# Fitting a minibinder to a HAD family hydrolase

A phenylalanine on one of the target's helices offers an aromatic ring at a site otherwise rich in acidic side chains. The target is a HAD family hydrolase from Eubacteriales, and the binder is a 63-residue minibinder with three helices. Every structure and outcome here comes from computer prediction rather than experiment.

Target sequence: MKTVKLVIFDLDGTLVNTLEDLGVSTNYALKQYGYIEHPLENYRYFVGNGVYKLMERVLPEEVRSEKEIQRLKESFIQYYDTHLTDYTKPYDGIIELLHNLKDKGIKLAVATNKPHAQALRVVEACFEQGLIDRVEGQQDGKPHKPDPTVINELMAAYNVKNEEVLYVGDSDVDMQTAVNAKLRGIGVAWGFRGEEELLQSGAYAVIHEPFQLLQHITTK

Starting binder: EEEEEEEAEEGYGKITEERAERRASRRIQFYLRRSKSLKNPEARENLRQDFLRDMRDLFERYQ

Predicted complex (target, then binder):
Amino acid sequence: MKTVKLVIFDLDGTLVNTLEDLGVSTNYALKQYGYIEHPLENYRYFVGNGVYKLMERVLPEEVRSEKEIQRLKESFIQYYDTHLTDYTKPYDGIIELLHNLKDKGIKLAVATNKPHAQALRVVEACFEQGLIDRVEGQQDGKPHKPDPTVINELMAAYNVKNEEVLYVGDSDVDMQTAVNAKLRGIGVAWGFRGEEELLQSGAYAVIHEPFQLLQHITTK
Amino acid sequence: EEEEEEEAEEGYGKITEERAERRASRRIQFYLRRSKSLKNPEARENLRQDFLRDMRDLFERYQ
Repeated sequence: MKTVKLVIFDLDGTLVNTLEDLGVSTNYALKQYGYIEHPLENYRYFVGNGVYKLMERVLPEEVRSEKEIQRLKESFIQYYDTHLTDYTKPYDGIIELLHNLKDKGIKLAVATNKPHAQALRVVEACFEQGLIDRVEGQQDGKPHKPDPTVINELMAAYNVKNEEVLYVGDSDVDMQTAVNAKLRGIGVAWGFRGEEELLQSGAYAVIHEPFQLLQHITTK
Repeated sequence: EEEEEEEAEEGYGKITEERAERRASRRIQFYLRRSKSLKNPEARENLRQDFLRDMRDLFERYQ
């Protein structure tokens, strides 16, 4: 029987609900240039593939040039950097889950397509110091998820085998990341996407409450 | 072996006094630090409500 030694979590839509802050900040940027804003609920389908892709997805198709995307991105970042965590907080049950995992000696890491500096600030704002062992946000020159590079680096850093790792996320990108890294991908139904998408994207299992992750920390 | 699968569906269970004291102290320290930096009134109220709920839940698990 193998016991999990490392759990790798996505951040947005998995550990923390960032939907409102992301949506408000993006709508602010859109408004600056006279573009149509989107209902906040729609942002659950725009996020997950990095800031550039978020900007691309929210722009009208006819104006999606590299220059316009970068212009919107700059405005978004200026606003978001000063409103990063106005509404962002952990999902119900997450804090207790993380403490329980830590009590079992399991290492906790974050892997996110969110820019690294922003990811660090979100984690600091939402979690006690030391609860999350390692945060890996997006860095220039490194590929985004679903490329498994960041996952492979984390596994090497903790000297763990694939069967000793769970990858936990809320979107198709996360499940594909787990598949690409040859890990069990646990989809979380409370996040930005739904159970059907998670299963279709290769989820090993889907859970509906954080405590249900405990079913998967020991394998037979 | 079947007990492990069923236990996970029922939640976390009780915790020791030592763990409860440590978690309570860490939650208080987090709340004080976060409330100092958080400016939005609605966000501050949400933080307060979350803190109160967390402490209630911790107390229930300790007993």

Each mutant is compared with its parent, the best design up to that point. All substitutions are in the binder.

## Mutant 1

Q: Only mutants predicted to improve binding fit the budget. Does Glu1 to Met qualify?

A: It doesn't; predicted binding is flat, and the parent stays. Position 1 lies in a loop at the binder's tip, where neither the acidic glutamate nor the hydrophobic methionine makes steady contact with the target.

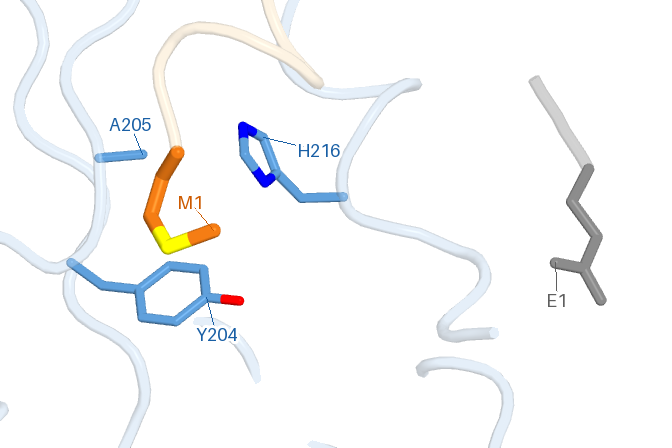
Glu1 to Met near target Tyr204, Ala205 and His216, with the parent laid onto the new pose, the old side chain gray, the new one orange and target residues blue. Each close-up shows one of several predicted models, with close polar atoms joined by dashes; some don't hold up in repeat predictions, and the text doesn't count them.

## Mutant 2

Q: Is predicted binding enhanced by Arg19 to Gln?

A: Yes, enhanced, and this mutant becomes the parent. On helix 2, Arg19 packs against target Asp103 and forms a salt bridge with it. Glutamine keeps the packing and makes a hydrogen bond instead. Binder Arg23 also pairs with Asp103, so a neutral donor may satisfy the carboxylate with less crowding of positive charge.

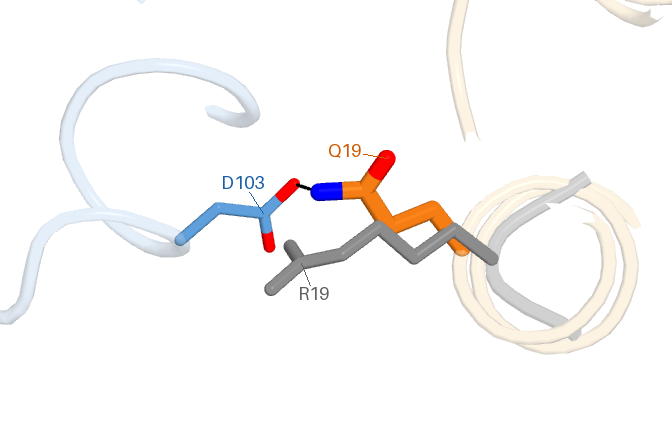
Arg19 to Gln beside target Asp103.

## Mutant 3

Q: Might Gly11 to Val with Arg26 to Tyr be expected to bind more poorly?

A: Yes, far poorer binding is expected, and the parent stays. The mutant has no reliable placement on the target. In the parent, Gly11 on helix 1 grazes target Phe211, and Arg26 on helix 2 lies against target Glu128. A branched valine or a bulky ring could be awkward to fit, but either substitution may be responsible.

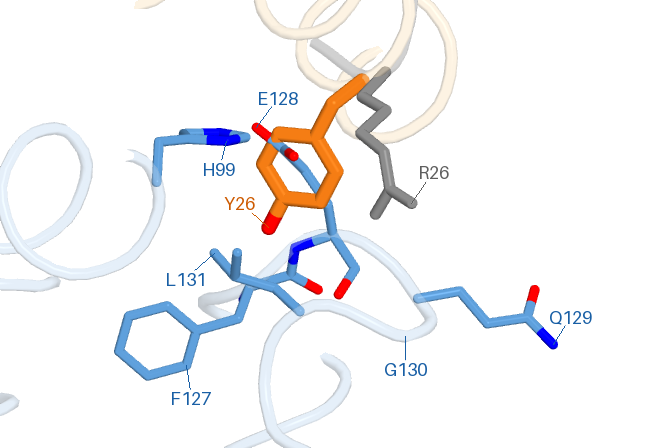
Arg26 to Tyr, laid onto the parent's pose, near target His99, Phe127, Glu128 and Gln129.

## Mutant 4

Q: Would dropping the mutant with Ala8 to Leu, Gln19 to His and Arg34 to Gln mean missing a better predicted binder?

A: No, drop it; predicted binding declines steeply, with no trustworthy pose. The parent's Ala8 nestles against target Leu214 and Gln215, Gln19 hydrogen-bonds to Asp103, and Arg34 hydrogen-bonds to Thr85 and the backbone of Ala125. Leucine needs more room, histidine repositions the donor and glutamine has less reach than arginine. Their effects cannot be separated.

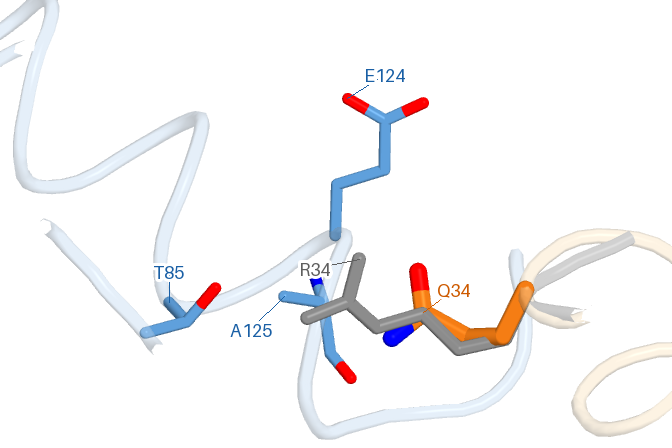
Arg34 to Gln, laid onto the parent's pose, near target Thr85, Glu124 and Ala125.

## Mutant 5

Q: If I introduce Tyr12 to Phe and Ala43 to Arg, does predicted binding go down?

A: No, it goes up, and both substitutions carry forward. Tyr12 on helix 1 sits among target Glu96, Leu97, Asn100, Phe211 and Leu214. Phenylalanine gives up the hydroxyl's hydrogen bonds to the target backbone but keeps this packing and adds Pro210.

On helix 3, Ala43 hardly reaches target Asp86, whereas arginine packs against it and forms a salt bridge. Either change could outweigh the lost hydrogen bonds, which include the one from binder Arg34 to target Thr85.

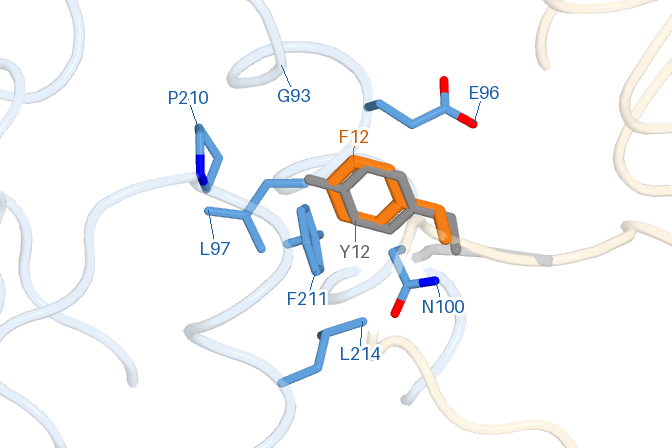
Tyr12 to Phe among target Glu96, Leu97, Asn100, Pro210, Phe211 and Leu214.

## Mutant 6

Q: Does Arg27 to Gln qualify as a predicted improvement?

A: It doesn't; predicted binding falls sharply, no dependable pose emerges, and the parent stays. Arg27 on helix 2 packs against target Ile95 and Glu128 and forms a salt bridge with the latter. Glutamine is polar but shorter and uncharged, which suggests that this position needs arginine's reach, its charge or both.

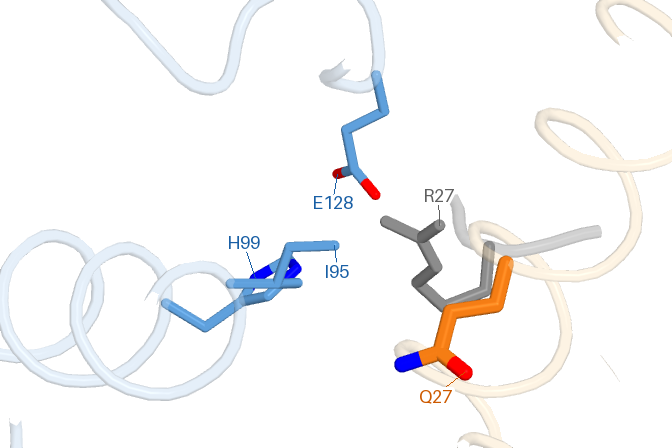
Arg27 to Gln near target Ile95, His99 and Glu128.

## Mutant 7

Q: Does Glu9 to Lys enhance predicted binding?

A: No, it is diminished, so the parent stays. Glu9 on helix 1 only brushes target Phe211, while lysine packs against the ring. Binder Glu5 gains contacts with target Phe211 and Gln212, and Arg34 recovers its hydrogen bond to Thr85, but binder Phe12 loses touch with target Pro210. Helix 1 may sit less favorably, though the contacts do not clearly explain the decline.

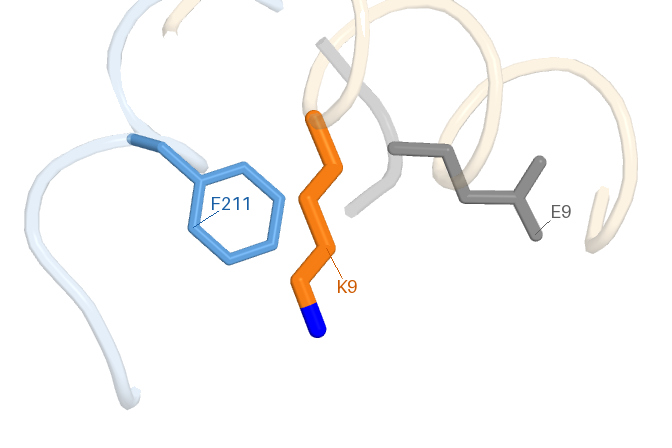
Glu9 to Lys beside target Phe211.

## Mutant 8

Q: Should Glu2 to Thr with Gly11 to Lys be expected to bind more poorly?

A: Yes, poorer binding is expected, and neither substitution is kept. Position 2 has no steady target contact before or after. Where Gly11 skims target Phe211, lysine packs on it and forms a salt bridge with target Glu209. Binder Phe12 again loses Pro210. A new salt bridge evidently does not guarantee a gain, although either substitution could cause the loss.

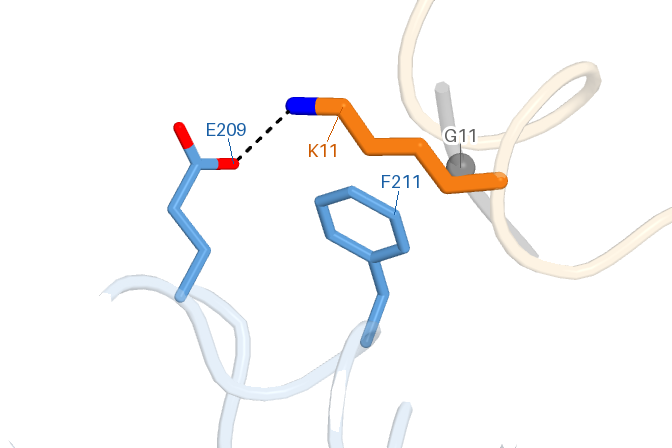
Gly11 to Lys beside target Glu209 and Phe211.

## Mutant 9

Q: I'm tempted to leave out Phe12 to Met. Would I miss a better predicted binder?

A: No, leave it out; predicted binding declines. Methionine keeps contact with target Glu96, Leu97 and Phe211 but loses Asn100, Pro210 and Leu214. Binder Arg61 also stops packing against Glu96. In this parent, the slender, flexible chain seems to fill the hydrophobic patch less well than the ring.

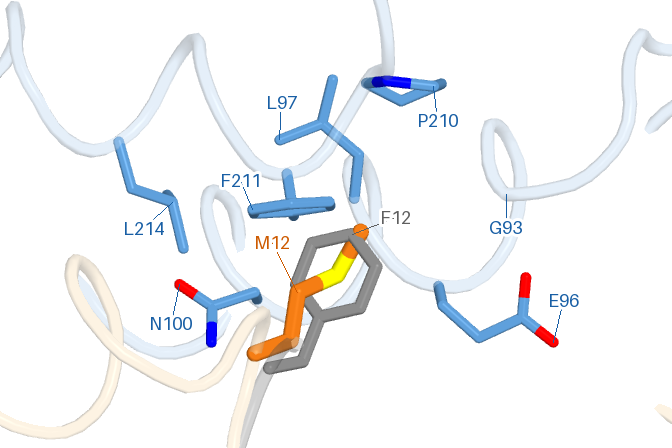
Phe12 to Met among target Glu96, Leu97, Asn100, Pro210, Phe211 and Leu214.

## Mutant 10

Q: With Phe12 to Met, Arg26 to Leu and Asp57 to Arg together, does predicted binding go down?

A: No, it goes up, and all three enter the parent. Met12 now keeps all of phenylalanine's partners except target Pro210. Leu26 still packs against target Glu128, while giving up arginine's salt bridge there and its hydrogen bond to the Gln129 backbone. On helix 3, Asp57 has no steady partner, but Arg57 forms a salt bridge with target Asp92. Binder Arg34 also regains its hydrogen bond to Thr85.

Since Met12 alone is unfavorable, the gain probably depends on Leu26, Arg57 or both. Turning a negative charge positive near an acidic loop is a plausible contribution.

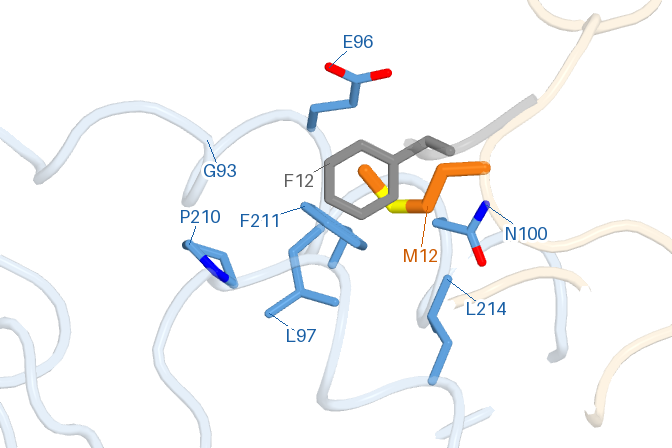
Phe12 to Met in this combined mutant, among target Glu96, Leu97, Asn100, Pro210, Phe211 and Leu214.

## Mutant 11

Q: On a budget reserved for predicted gains, does Leu26 to Lys with Phe30 to Leu qualify?

A: It doesn't; predicted binding is much weaker, the pose is uncertain, and the parent stays. Leu26 rests on target Glu128, while Phe30, one turn along helix 2, covers target Ala125, Cys126, Phe127 and Glu128. Position 26 has already accommodated a long cation, so losing the broad ring at 30 is the likelier cause, though it is not tested alone.

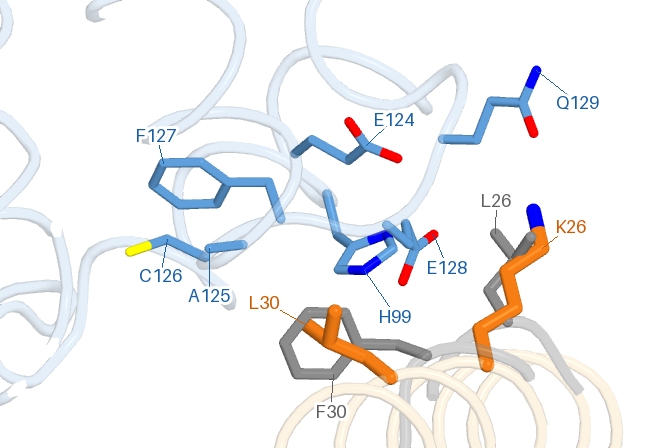
Phe30 to Leu and Leu26 to Lys near target His99 and the stretch from Glu124 to Gln129.

## Mutant 12

Q: Is binding predicted to be enhanced by Arg27 to Leu?

A: No, greatly diminished, and the parent stays. No credible pose is found. Arg27 both packs against target Glu128 and pairs with its charge, and leucine cannot make that salt bridge. With polar glutamine also faring badly, a long, positively charged side chain appears to be what matters here.

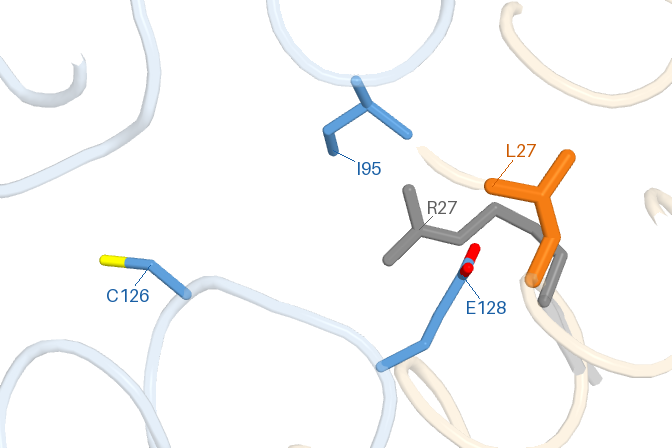
Arg27 to Leu, laid onto the parent's pose, near target Ile95, Cys126 and Glu128.

## Mutant 13

Q: Might Gly11 to Lys on its own be expected to bind more poorly?

A: No; predicted binding is similar, and the parent is retained. Glycine here just touches target Leu214, and lysine just touches Asn100, without the Glu209 salt bridge of mutant 8. Binder Arg34 gains a hydrogen bond to the Thr85 backbone, to no evident benefit. Because the parent has changed, this does not show that Thr2 caused the earlier loss.

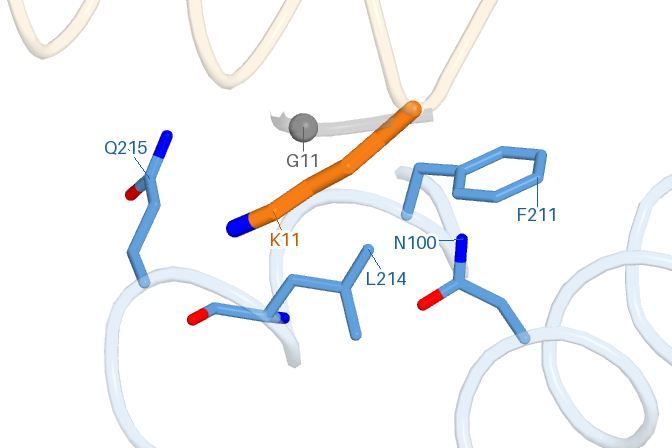
Gly11 to Lys near target Asn100, Phe211, Leu214 and Gln215.

## Mutant 14

Q: Would dropping Asn46 to Asp mean missing a better predicted binder?

A: Yes, keep it; it is predicted to bind better and becomes the parent. Neither residue at this helix 3 position makes steady target contact. Binder Arg34 gains a hydrogen bond to the backbone of target Thr85, but mutant 13 gains the same bond without improving. Aspartate might steady the binder through nearby arginines such as Arg43; the interface contacts leave the gain unexplained.

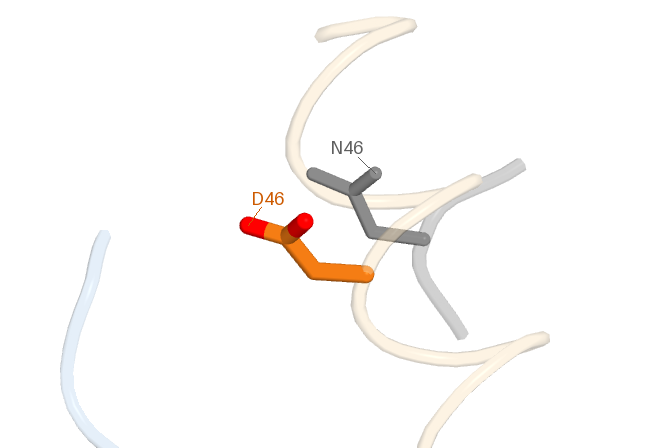
Asn46 to Asp, with no target residue close enough to be drawn.

## Mutant 15

Q: If I introduce Glu4 to Asn, Arg22 to Phe and Arg34 to Glu, does predicted binding go down?

A: Yes, it drops a long way, leaving no reliable pose, and the parent stays. Glu4 has no steady target contact, but Arg22 forms a salt bridge with target Asp103, and Arg34 hydrogen-bonds to Thr85 and the backbones of Thr85 and Ala125. Phenylalanine cannot pair with a carboxylate, and glutamate cannot donate to backbone carbonyls. Either lost arginine could account for the result.

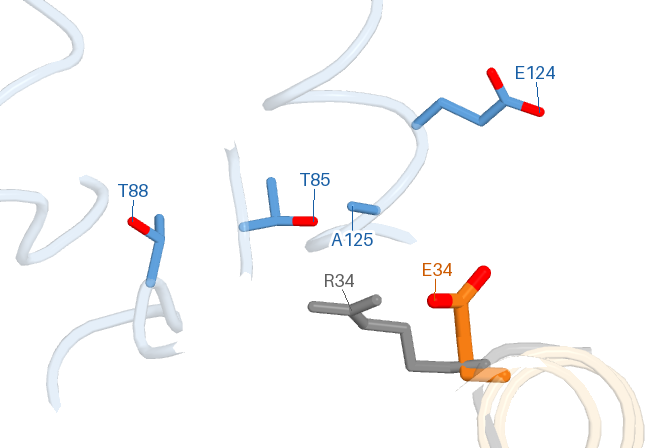
Arg34 to Glu, laid onto the parent's pose, near target Thr85, Thr88, Glu124 and Ala125.

## Mutant 16

Q: Does Asp54 to Arg with Phe59 to Glu earn a place among the predicted improvements?

A: It doesn't; predicted binding is far lower, and the parent stays. Neither original helix 3 residue contacts the target steadily, nor does Glu59. Arg54 packs on target Ile95 and forms a salt bridge with Glu96, but the binder shifts.

Binder Arg34 picks up the target's Thr88 backbone and Arg61 picks up Asp103, while Met12 loses Leu97 and Gln19 loses Asp103. Arg54 may pull the binder out of place, or losing Phe59 may loosen its core.

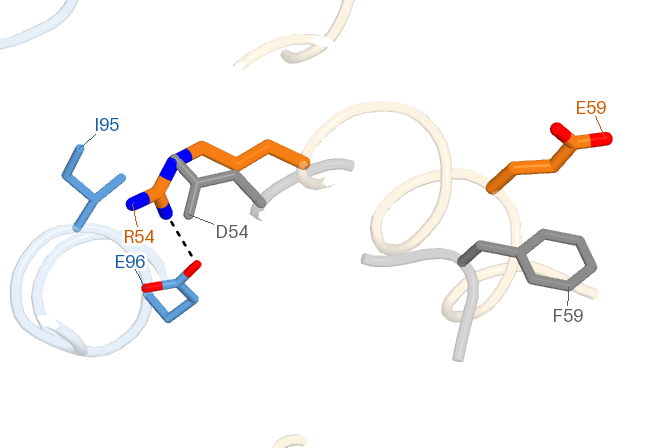
Asp54 to Arg and Phe59 to Glu, with target Ile95 and Glu96.

## Mutant 17

Q: Does Asp50 to Phe enhance predicted binding?

A: No, it is greatly diminished, and the parent stays. Asp50 on helix 3 forms a salt bridge with target Lys89. Phenylalanine instead packs against Lys89, Pro90 and Ile95, and the pose moves. Binder Arg27 switches from target Glu128 to Glu96, Arg22 loses its salt bridge to Asp103, and Gln19 stops packing there. New contacts from Arg34 to the Thr88 backbone and Arg57 to Asp92 do not compensate. The small acid probably helps keep the interface in register.

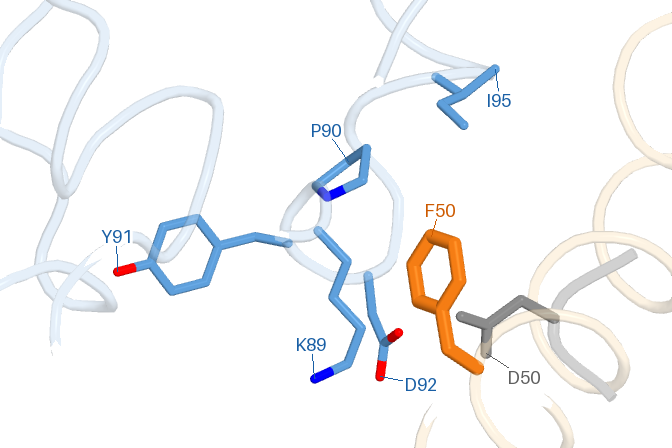
Asp50 to Phe near target Lys89, Pro90, Tyr91, Asp92 and Ile95.

## What the target wants

The best design is mutant 14, which has a confidently modelled interface and is predicted to bind far better than the start. It carries Met12, Gln19, Leu26, Arg43, Asp46 and Arg57.

Final binder: EEEEEEEAEEGMGKITEEQAERRASLRIQFYLRRSKSLKNPERREDLRQDFLRDMRRLFERYQ

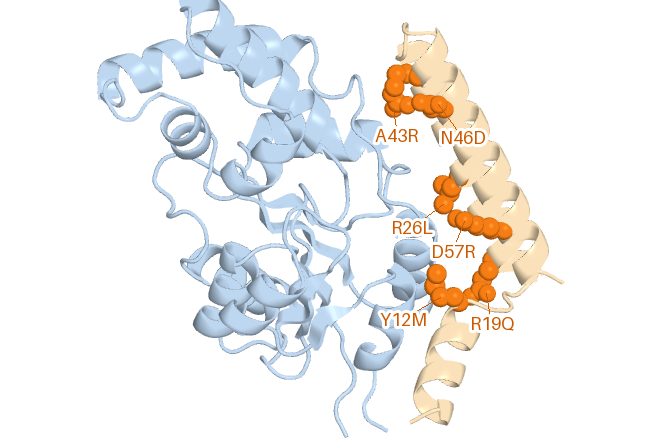
The whole final complex, with the target pale blue, the binder pale orange and side chains that differ from the start as orange spheres.

On helix 1, the predictions favor a hydrophobic residue at 12 against target Leu97, Phe211 and Leu214, with small Ala8 alongside. Phenylalanine outperforms methionine in the only direct comparison, although methionine serves in the final combination.

On helix 2, they favor neutral Gln19 beside Arg22 and Arg23 at target Asp103 and, most clearly, Arg27 at Glu128. The best designs also keep the ring of Phe30 over target residues 125 to 128, and Arg33 and Arg34 as donors to the target backbone, though none of these is tested alone. Leucine suffices at 26.

On helix 3, they favor complementary chemistry: Arg43 at target Asp86, Asp50 at Lys89, Arg57 at Asp92 and Arg61 at Glu96. Asp46 helps for reasons that remain unclear.

The predictions argue against neutralizing position 27, putting a bulky ring at 50 or adding lysine at 9. They also discourage pursuing new contacts that displace the established ones.